Researcher: What surface does this nanobody cover on its target, the self-protective colicin-like immunity protein from Geobacteraceae?

The target sequence is MELFEKLRAVALQQNLDNEFPSWLLAEVMTIADEPDLYEEKVHLIELLIDQIDNFDPYAGTGCFDTSVGAETIQSTIRRVLN

The starting nanobody is EVQLVESGGGLVQPGGSLRLSCAASRFISLSVLQYWVRQAPGKGLEWVSEIILNVGLIKYPDSVKGRFTISRDNAKNTLYLQMNSLRPEDTAVYYCAAYDFPLAIEDGDPNPDYRGQGTLVTVSS

Modelled complex:
């Protein structure tokens, strides 16, 4: 419950403030809206929160290897849904 | 297969209004993001409106904010774009589009972004 509320909050914040794509926000919210379905995947939800918190809209465009891009976040989402 | 069909384009004078419609064949229950983009002659694609259905969030760029309104009729599975106070720079082919995340998961499609064929809007005196 609190973990999924944190997931919702970080994704919305990054969409509003840091160009987090709206299509990714929509996928995240599908997960955050159903905590009972994903409660056994807490470690993936924690990873997803951390990845979104570190989202960089310019990942892969420079010398940054520590930044998190949209493809990485989408991959984690796919693991949660699987 | 998802098919999107835009309609409602045409020739209108500056200051006029048009309402665009986007009818969809399959995605009413599966789509989570719908939007409008436009392409002016010789230019790239520019988004002009989006609605994130599972959040109820609607966004517009500053170029159209206050003039354009996105809406949806769920019973008709149709997306609308109401365009008021039209300007010559609004001249473009307008496309509706959808990101159909749940359908992409079921079909294994890595790119669930769908776009119609477009409808031409010409704003000229």

Modeller: The site is almost entirely helical and mixes hydrophobic, polar and charged side chains. All structures and binding effects here are computed, so experiments might show something different. Numbering runs sequentially along each chain, with no antibody scheme. Each mutant is compared with the parent sequence, meaning the best design so far.

Researcher: The starting nanobody has no reliable pose, so its contacts are unknown. If I introduce proline in place of Phe101 in its CDR3 loop, does predicted binding go down?

Modeller: No, it holds steady, and the parent sequence stays. The mutant cannot be placed reliably either, so this says little about the position.

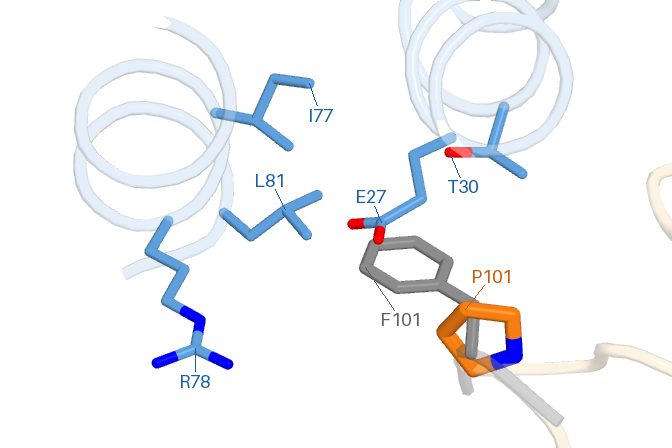
Proline (orange) in place of binder Phe101 (gray), with target Glu27, Thr30, Ile77, Arg78 and Leu81 in blue. Each close-up shows one of several predicted models, with close polar atoms joined by dashes; the text goes by what most predictions agree on, which may be fewer bonds.

Researcher: Describe the change in predicted affinity with leucine in place of Val55 in CDR2 and proline in place of Ile105 in CDR3, both without known contacts.

Modeller: Predicted affinity falls. The pose remains uncertain, and neither swap can be blamed alone.

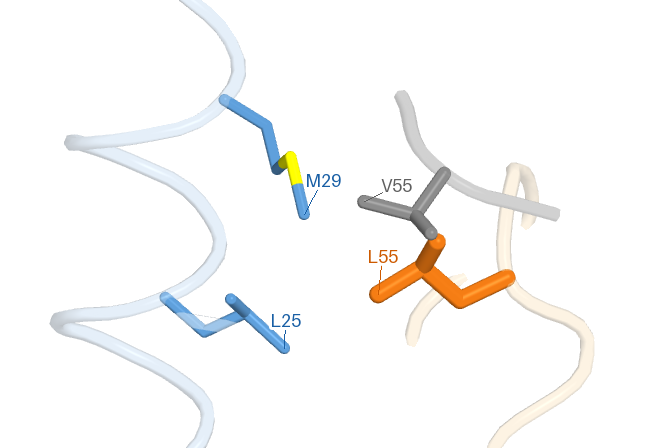
Leucine in place of binder Val55, with target Leu25 and Met29.

Researcher: Were the binder to carry serine in place of Asn54, another CDR2 residue with unknown contacts, how would it fare?

Modeller: Far better, by prediction, and this becomes the parent sequence. A well-defined pose appears, with Ser54 just grazing target Met29. So faint a contact hardly explains the gain, though the smaller side chain may let CDR2 settle against the helix.

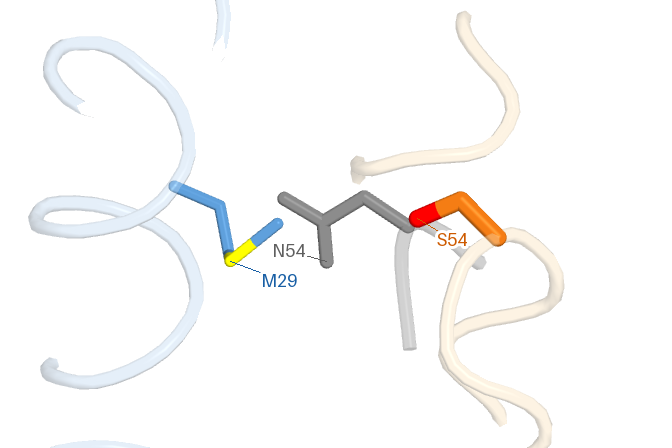
Serine in place of binder Asn54 near target Met29, with the old binder laid onto the new pose.

Researcher: In CDR1, Ser31 hydrogen-bonds to target Asp33. If I introduce arginine in place of Ser31, does predicted binding go down?

Modeller: Yes, it drops, even though arginine forms salt bridges with target Asp33 and Glu34. The contacts don't explain the loss; perhaps accommodating a long, flexible side chain costs more than the charge pairing returns.

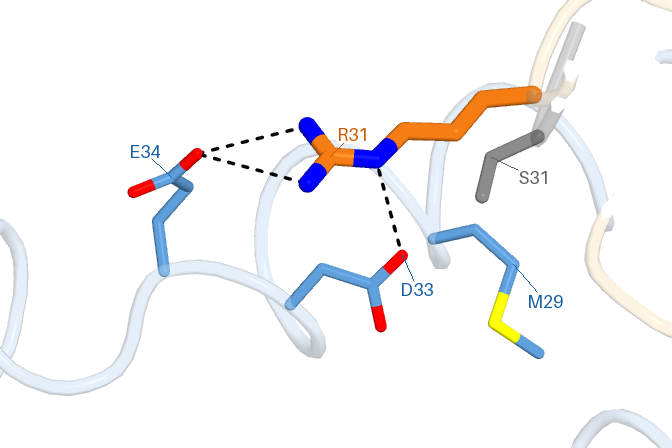
Arginine in place of binder Ser31, with target Met29, Asp33 and Glu34.

Researcher: Binder Phe101 rests against target Glu27, Thr30, Ile77, Arg78 and Leu81. What happens to predicted affinity with tryptophan in place of Phe101, plus isoleucine in place of the hydrogen-bonding Ser31?

Modeller: It falls sharply, and no dependable pose remains. Both swaps add bulk and may crowd the interface, but their effects cannot be separated.

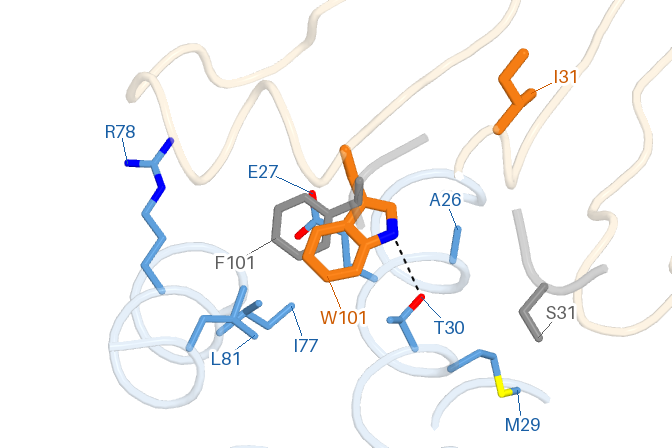
Tryptophan in place of binder Phe101 and isoleucine in place of Ser31, with target residues including Glu27, Met29, Thr30 and Arg78.

Researcher: Binder Leu57 brushes target Asn15, Leu16, Ser22 and Leu25. Binder Tyr99 lies against target Trp23 and Glu27, hydrogen-bonding to the latter. How would isoleucine in place of Leu57 with asparagine in place of Tyr99 fare?

Modeller: Far worse than the parent sequence in the predictions, with no clear pose. Asparagine lacks tyrosine's broad ring and reach, a plausible cause, although isoleucine may contribute.

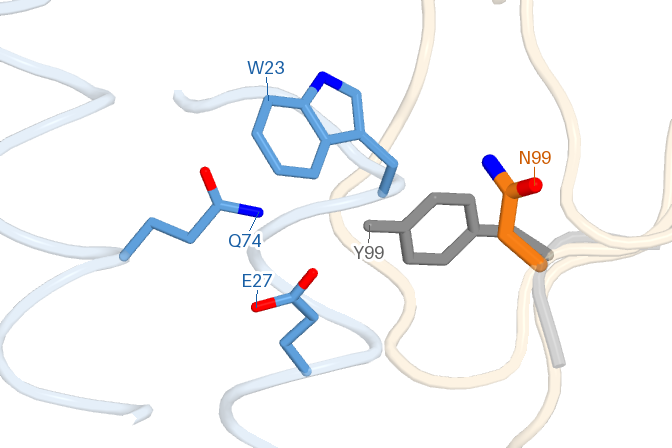
Asparagine in place of binder Tyr99, laid onto the earlier pose, with target Trp23, Glu27 and Gln74.

Researcher: Leu33 in CDR1 sits against target Ser22 and Trp23. If I introduce tryptophan in place of Leu33, does predicted binding go down?

Modeller: Yes, it drops. Tryptophan meets the same target residues, so its larger ring gains no new partner and may fit the space less comfortably.

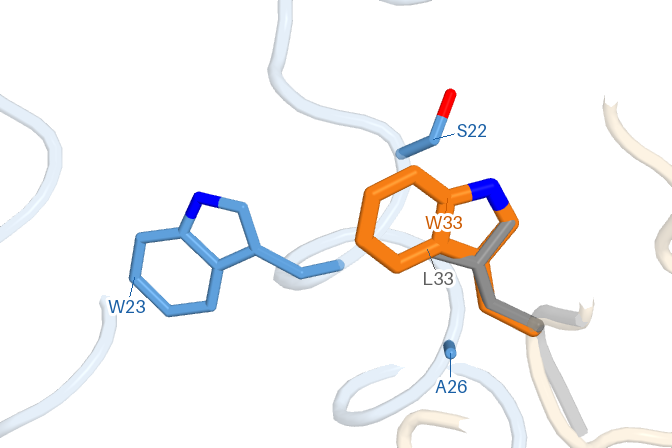
Tryptophan in place of binder Leu33, with target Ser22, Trp23 and Ala26.

Researcher: Ile52 in CDR2 contacts target Leu25 and Ala26. Describe the effect of leucine in place of Ile52.

Modeller: Predicted affinity holds steady. Leucine covers the same hydrophobic patch, which seems to accept either branching pattern. The parent sequence keeps isoleucine.

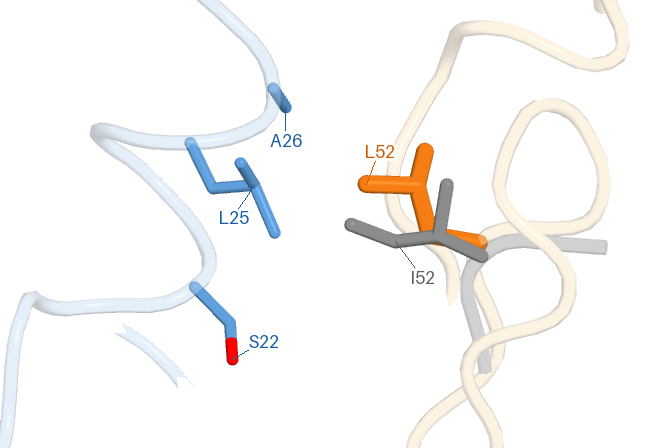
Leucine in place of binder Ile52, with target Ser22, Leu25 and Ala26.

Researcher: Were the binder to carry lysine in place of Leu57, which only skims the target around Asn15, how would it fare?

Modeller: It is predicted to do worse. The new lysine hydrogen-bonds to target Asn15, but binder Lys59 loses its own bond to that residue. The swap seems merely to exchange donors while bringing like charges close together.

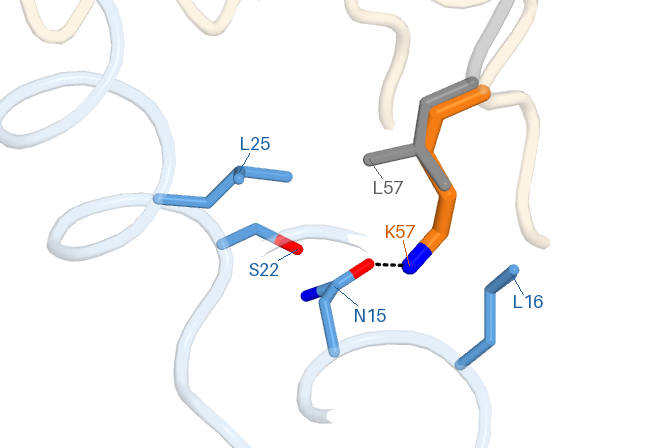
Lysine in place of binder Leu57, with target Asn15, Leu16, Ser22 and Leu25.

Researcher: If I introduce leucine in place of Tyr99, the binder's partner for target Trp23 and Glu27, does predicted binding go down?

Modeller: Yes, steeply, and the pose becomes uncertain. This swap stands alone, so hydrophobicity is apparently not enough here. Tyrosine's ring, its hydroxyl or both probably matter.

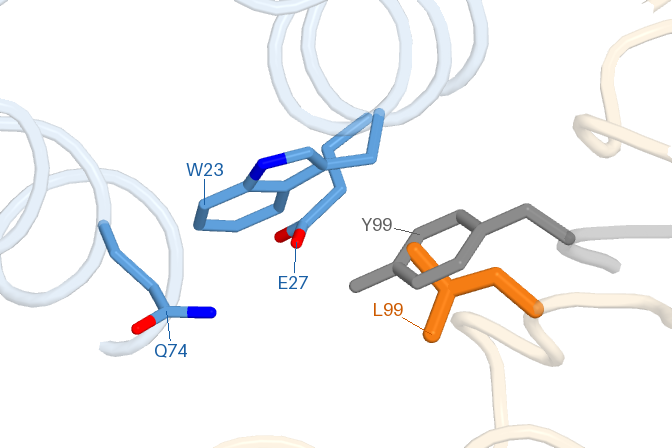
Leucine in place of binder Tyr99, with target Trp23, Glu27 and Gln74.

Researcher: Binder Phe101 spans the target patch around Glu27 and Arg78, and binder Pro102 leans on target Thr30. How does predicted affinity change with leucine in place of Phe101 and lysine in place of Pro102?

Modeller: It rises, and both swaps enter the parent sequence. Leu101 retains contact with target Glu27, Arg78 and Leu81, while Lys102 forms a salt bridge with target Glu34. That charge pairing could help, but this mutant alone cannot assign credit.

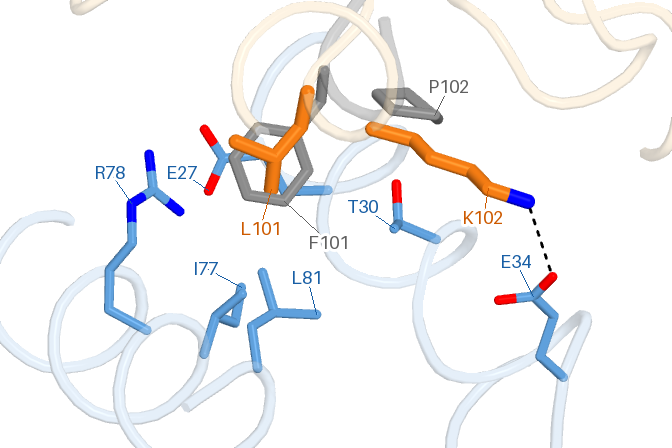
Leucine in place of binder Phe101 and lysine in place of Pro102, with target residues including Glu27, Thr30, Glu34 and Arg78.

Researcher: How would the binder fare with asparagine in place of Leu33, which touches target Ser22 and Trp23, and methionine in place of the salt-bridging Lys102?

Modeller: The prediction is far worse, with no settled pose. One swap makes a hydrophobic contact residue polar and the other removes a charge, so either or both could be responsible.

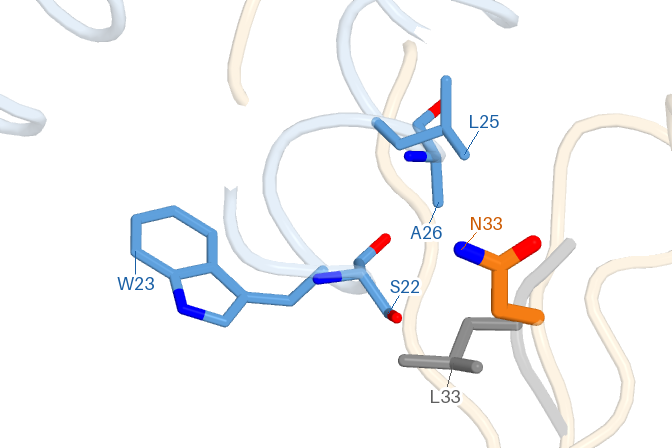
Asparagine in place of binder Leu33, laid onto the earlier pose, with target Ser22, Trp23, Leu25 and Ala26.

Researcher: If I introduce only proline in place of Lys102, the partner of target Glu34, does predicted binding go down?

Modeller: Yes, by a large margin. Proline makes no consistent target contact, and binder Ser31 loses its packing against target Met29. With Leu101 unchanged, this suggests that lysine drives the gain from the earlier pair, probably through its salt bridge and perhaps a freer backbone.

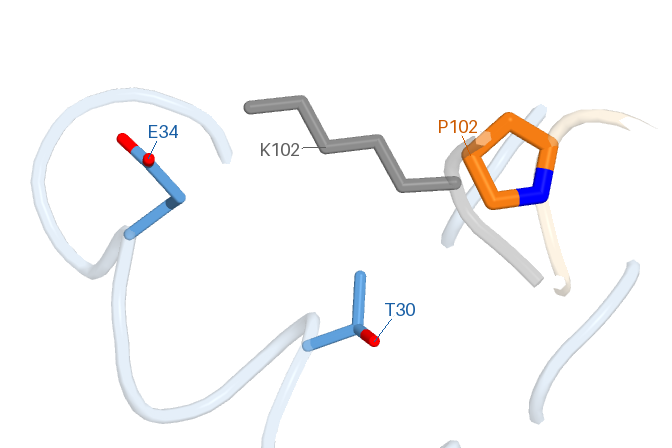
Proline in place of binder Lys102, with target Thr30 and Glu34.

Researcher: Binder Leu101 nestles against target Glu27, Arg78 and Leu81. Describe the effect of isoleucine in place of Leu101.

Modeller: Predicted affinity is about the same, so leucine stays. Isoleucine keeps those partners. Binder Lys102 gains contact with target Thr30 and a hydrogen bond to target Tyr38, and binder Ile105 reaches target Leu81, but binder Ser31 loses its bond to target Asp33. The rearrangement brings no apparent net benefit.

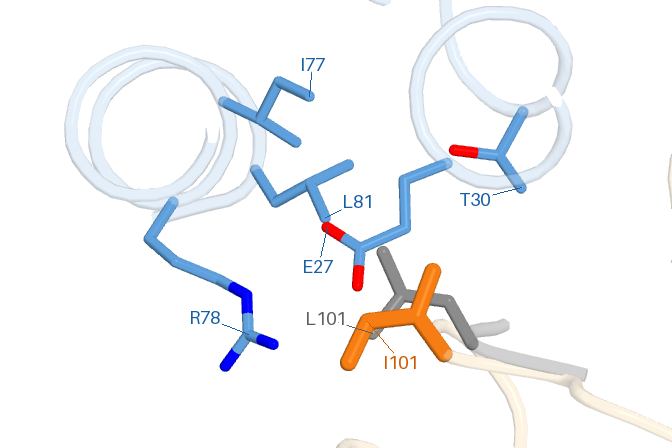
Isoleucine in place of binder Leu101, with target Glu27, Thr30, Ile77, Arg78 and Leu81.

Researcher: Val32 in CDR1 has no lasting contact with the target. Were the binder to carry alanine in place of Val32, how would it fare?

Modeller: It is expected to do better, and the swap joins the parent sequence. Ala32 lightly touches target Ala26, binder Ile105 meets target Leu81, and binder Ser31 gives up its bond to target Asp33. Those last two shifts also occur in the previous mutant without benefit, so the gain may instead come from a smaller side chain letting CDR1 sit more easily.

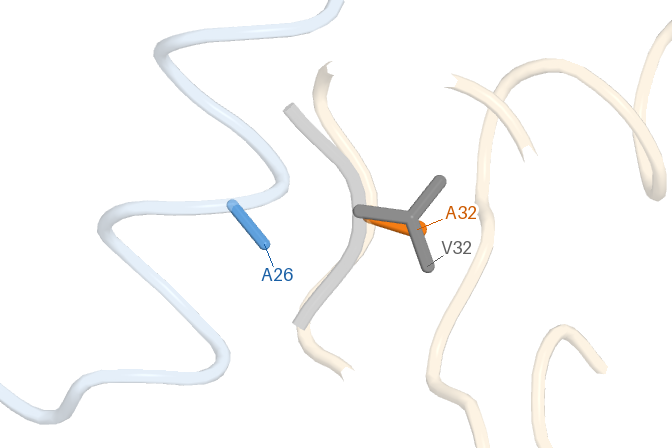
Alanine in place of binder Val32, with target Ala26.

Researcher: Binder Ile52 still covers target Leu25 and Ala26, and binder Tyr99 still engages target Trp23 and Glu27. What follows from leucine in place of Ile52 with alanine in place of Tyr99?

Modeller: Predicted affinity falls a long way, and the binder has no trustworthy placement. Since the leucine swap is neutral in an earlier parent sequence, losing tyrosine is the likelier cause.

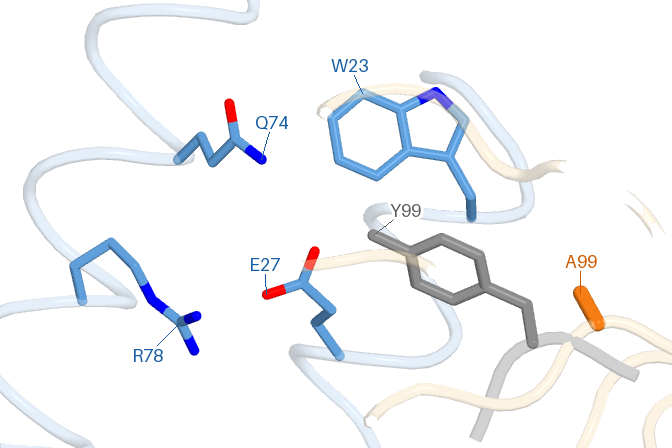
Alanine in place of binder Tyr99, with target Trp23, Glu27, Gln74 and Arg78.

Researcher: If I introduce histidine in place of Leu33, which still lies against target Ser22 and Trp23, does predicted binding go down?

Modeller: Yes, it drops heavily, leaving no convincing pose. A polar ring probably suits this spot poorly. Together with the tryptophan result, that suggests a preference for a medium-sized aliphatic side chain.

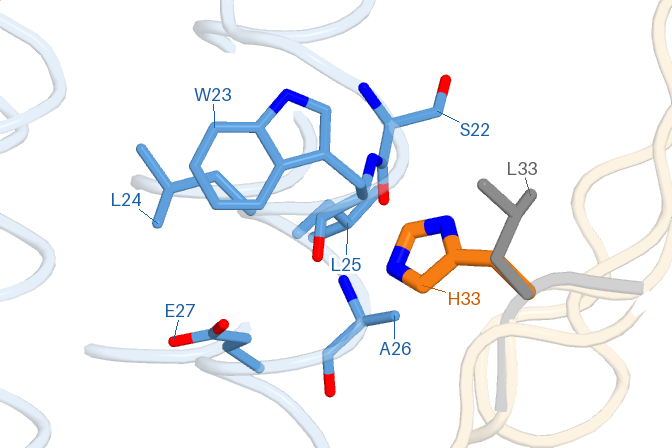
Histidine in place of binder Leu33, laid onto the earlier pose, with target Ser22 through Glu27.

Researcher: Which design comes out best overall?

Modeller: The one with alanine in place of Val32, serine in place of Asn54, leucine in place of Phe101 and lysine in place of Pro102. It has a well-defined modelled interface and is predicted to bind far better than the start.

Its sequence is EVQLVESGGGLVQPGGSLRLSCAASRFISLSALQYWVRQAPGKGLEWVSEIILSVGLIKYPDSVKGRFTISRDNAKNTLYLQMNSLRPEDTAVYYCAAYDLKLAIEDGDPNPDYRGQGTLVTVSS

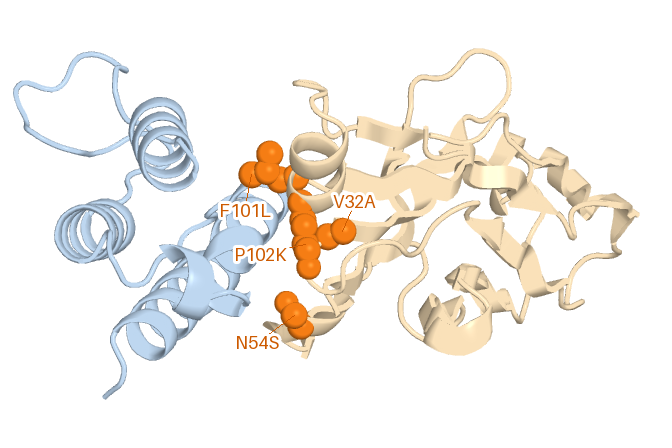
The whole final complex, with the target pale blue, the binder pale orange and side chains that differ from the start as orange spheres.

Researcher: So what does this target want from a binder?

Modeller: In CDR3, the predictions favor tyrosine at 99, lying against target Trp23 and hydrogen-bonding to target Glu27, and lysine at 102, pairing with target Glu34. Leucine or isoleucine serves at binder position 101, against target Glu27, Arg78 and Leu81, with binder Ile105 also touching that leucine.

In CDR2, they favor a small serine at 54, which in the final model hydrogen-bonds to target Asp33 and makes a backbone hydrogen bond with target Arg8. Isoleucine or leucine at binder position 52 covers target Leu25 and Ala26. Binder Val55 rests on target Arg8, Leu12 and Met29, while binder Glu50 and Lys59 hydrogen-bond to target Ser22 and Asn15 respectively, though no single swap tests those positions.

In CDR1, they favor modest sizes: serine at 31 against target Met29, alanine at 32, and leucine at 33 against target Ser22 and Trp23.

The predictions argue against replacing binder Tyr99 or Lys102, and against bulky or polar residues at 33. They also disfavor arginine at 31 and lysine at 57, where a new salt bridge or hydrogen bond comes with weaker predicted binding.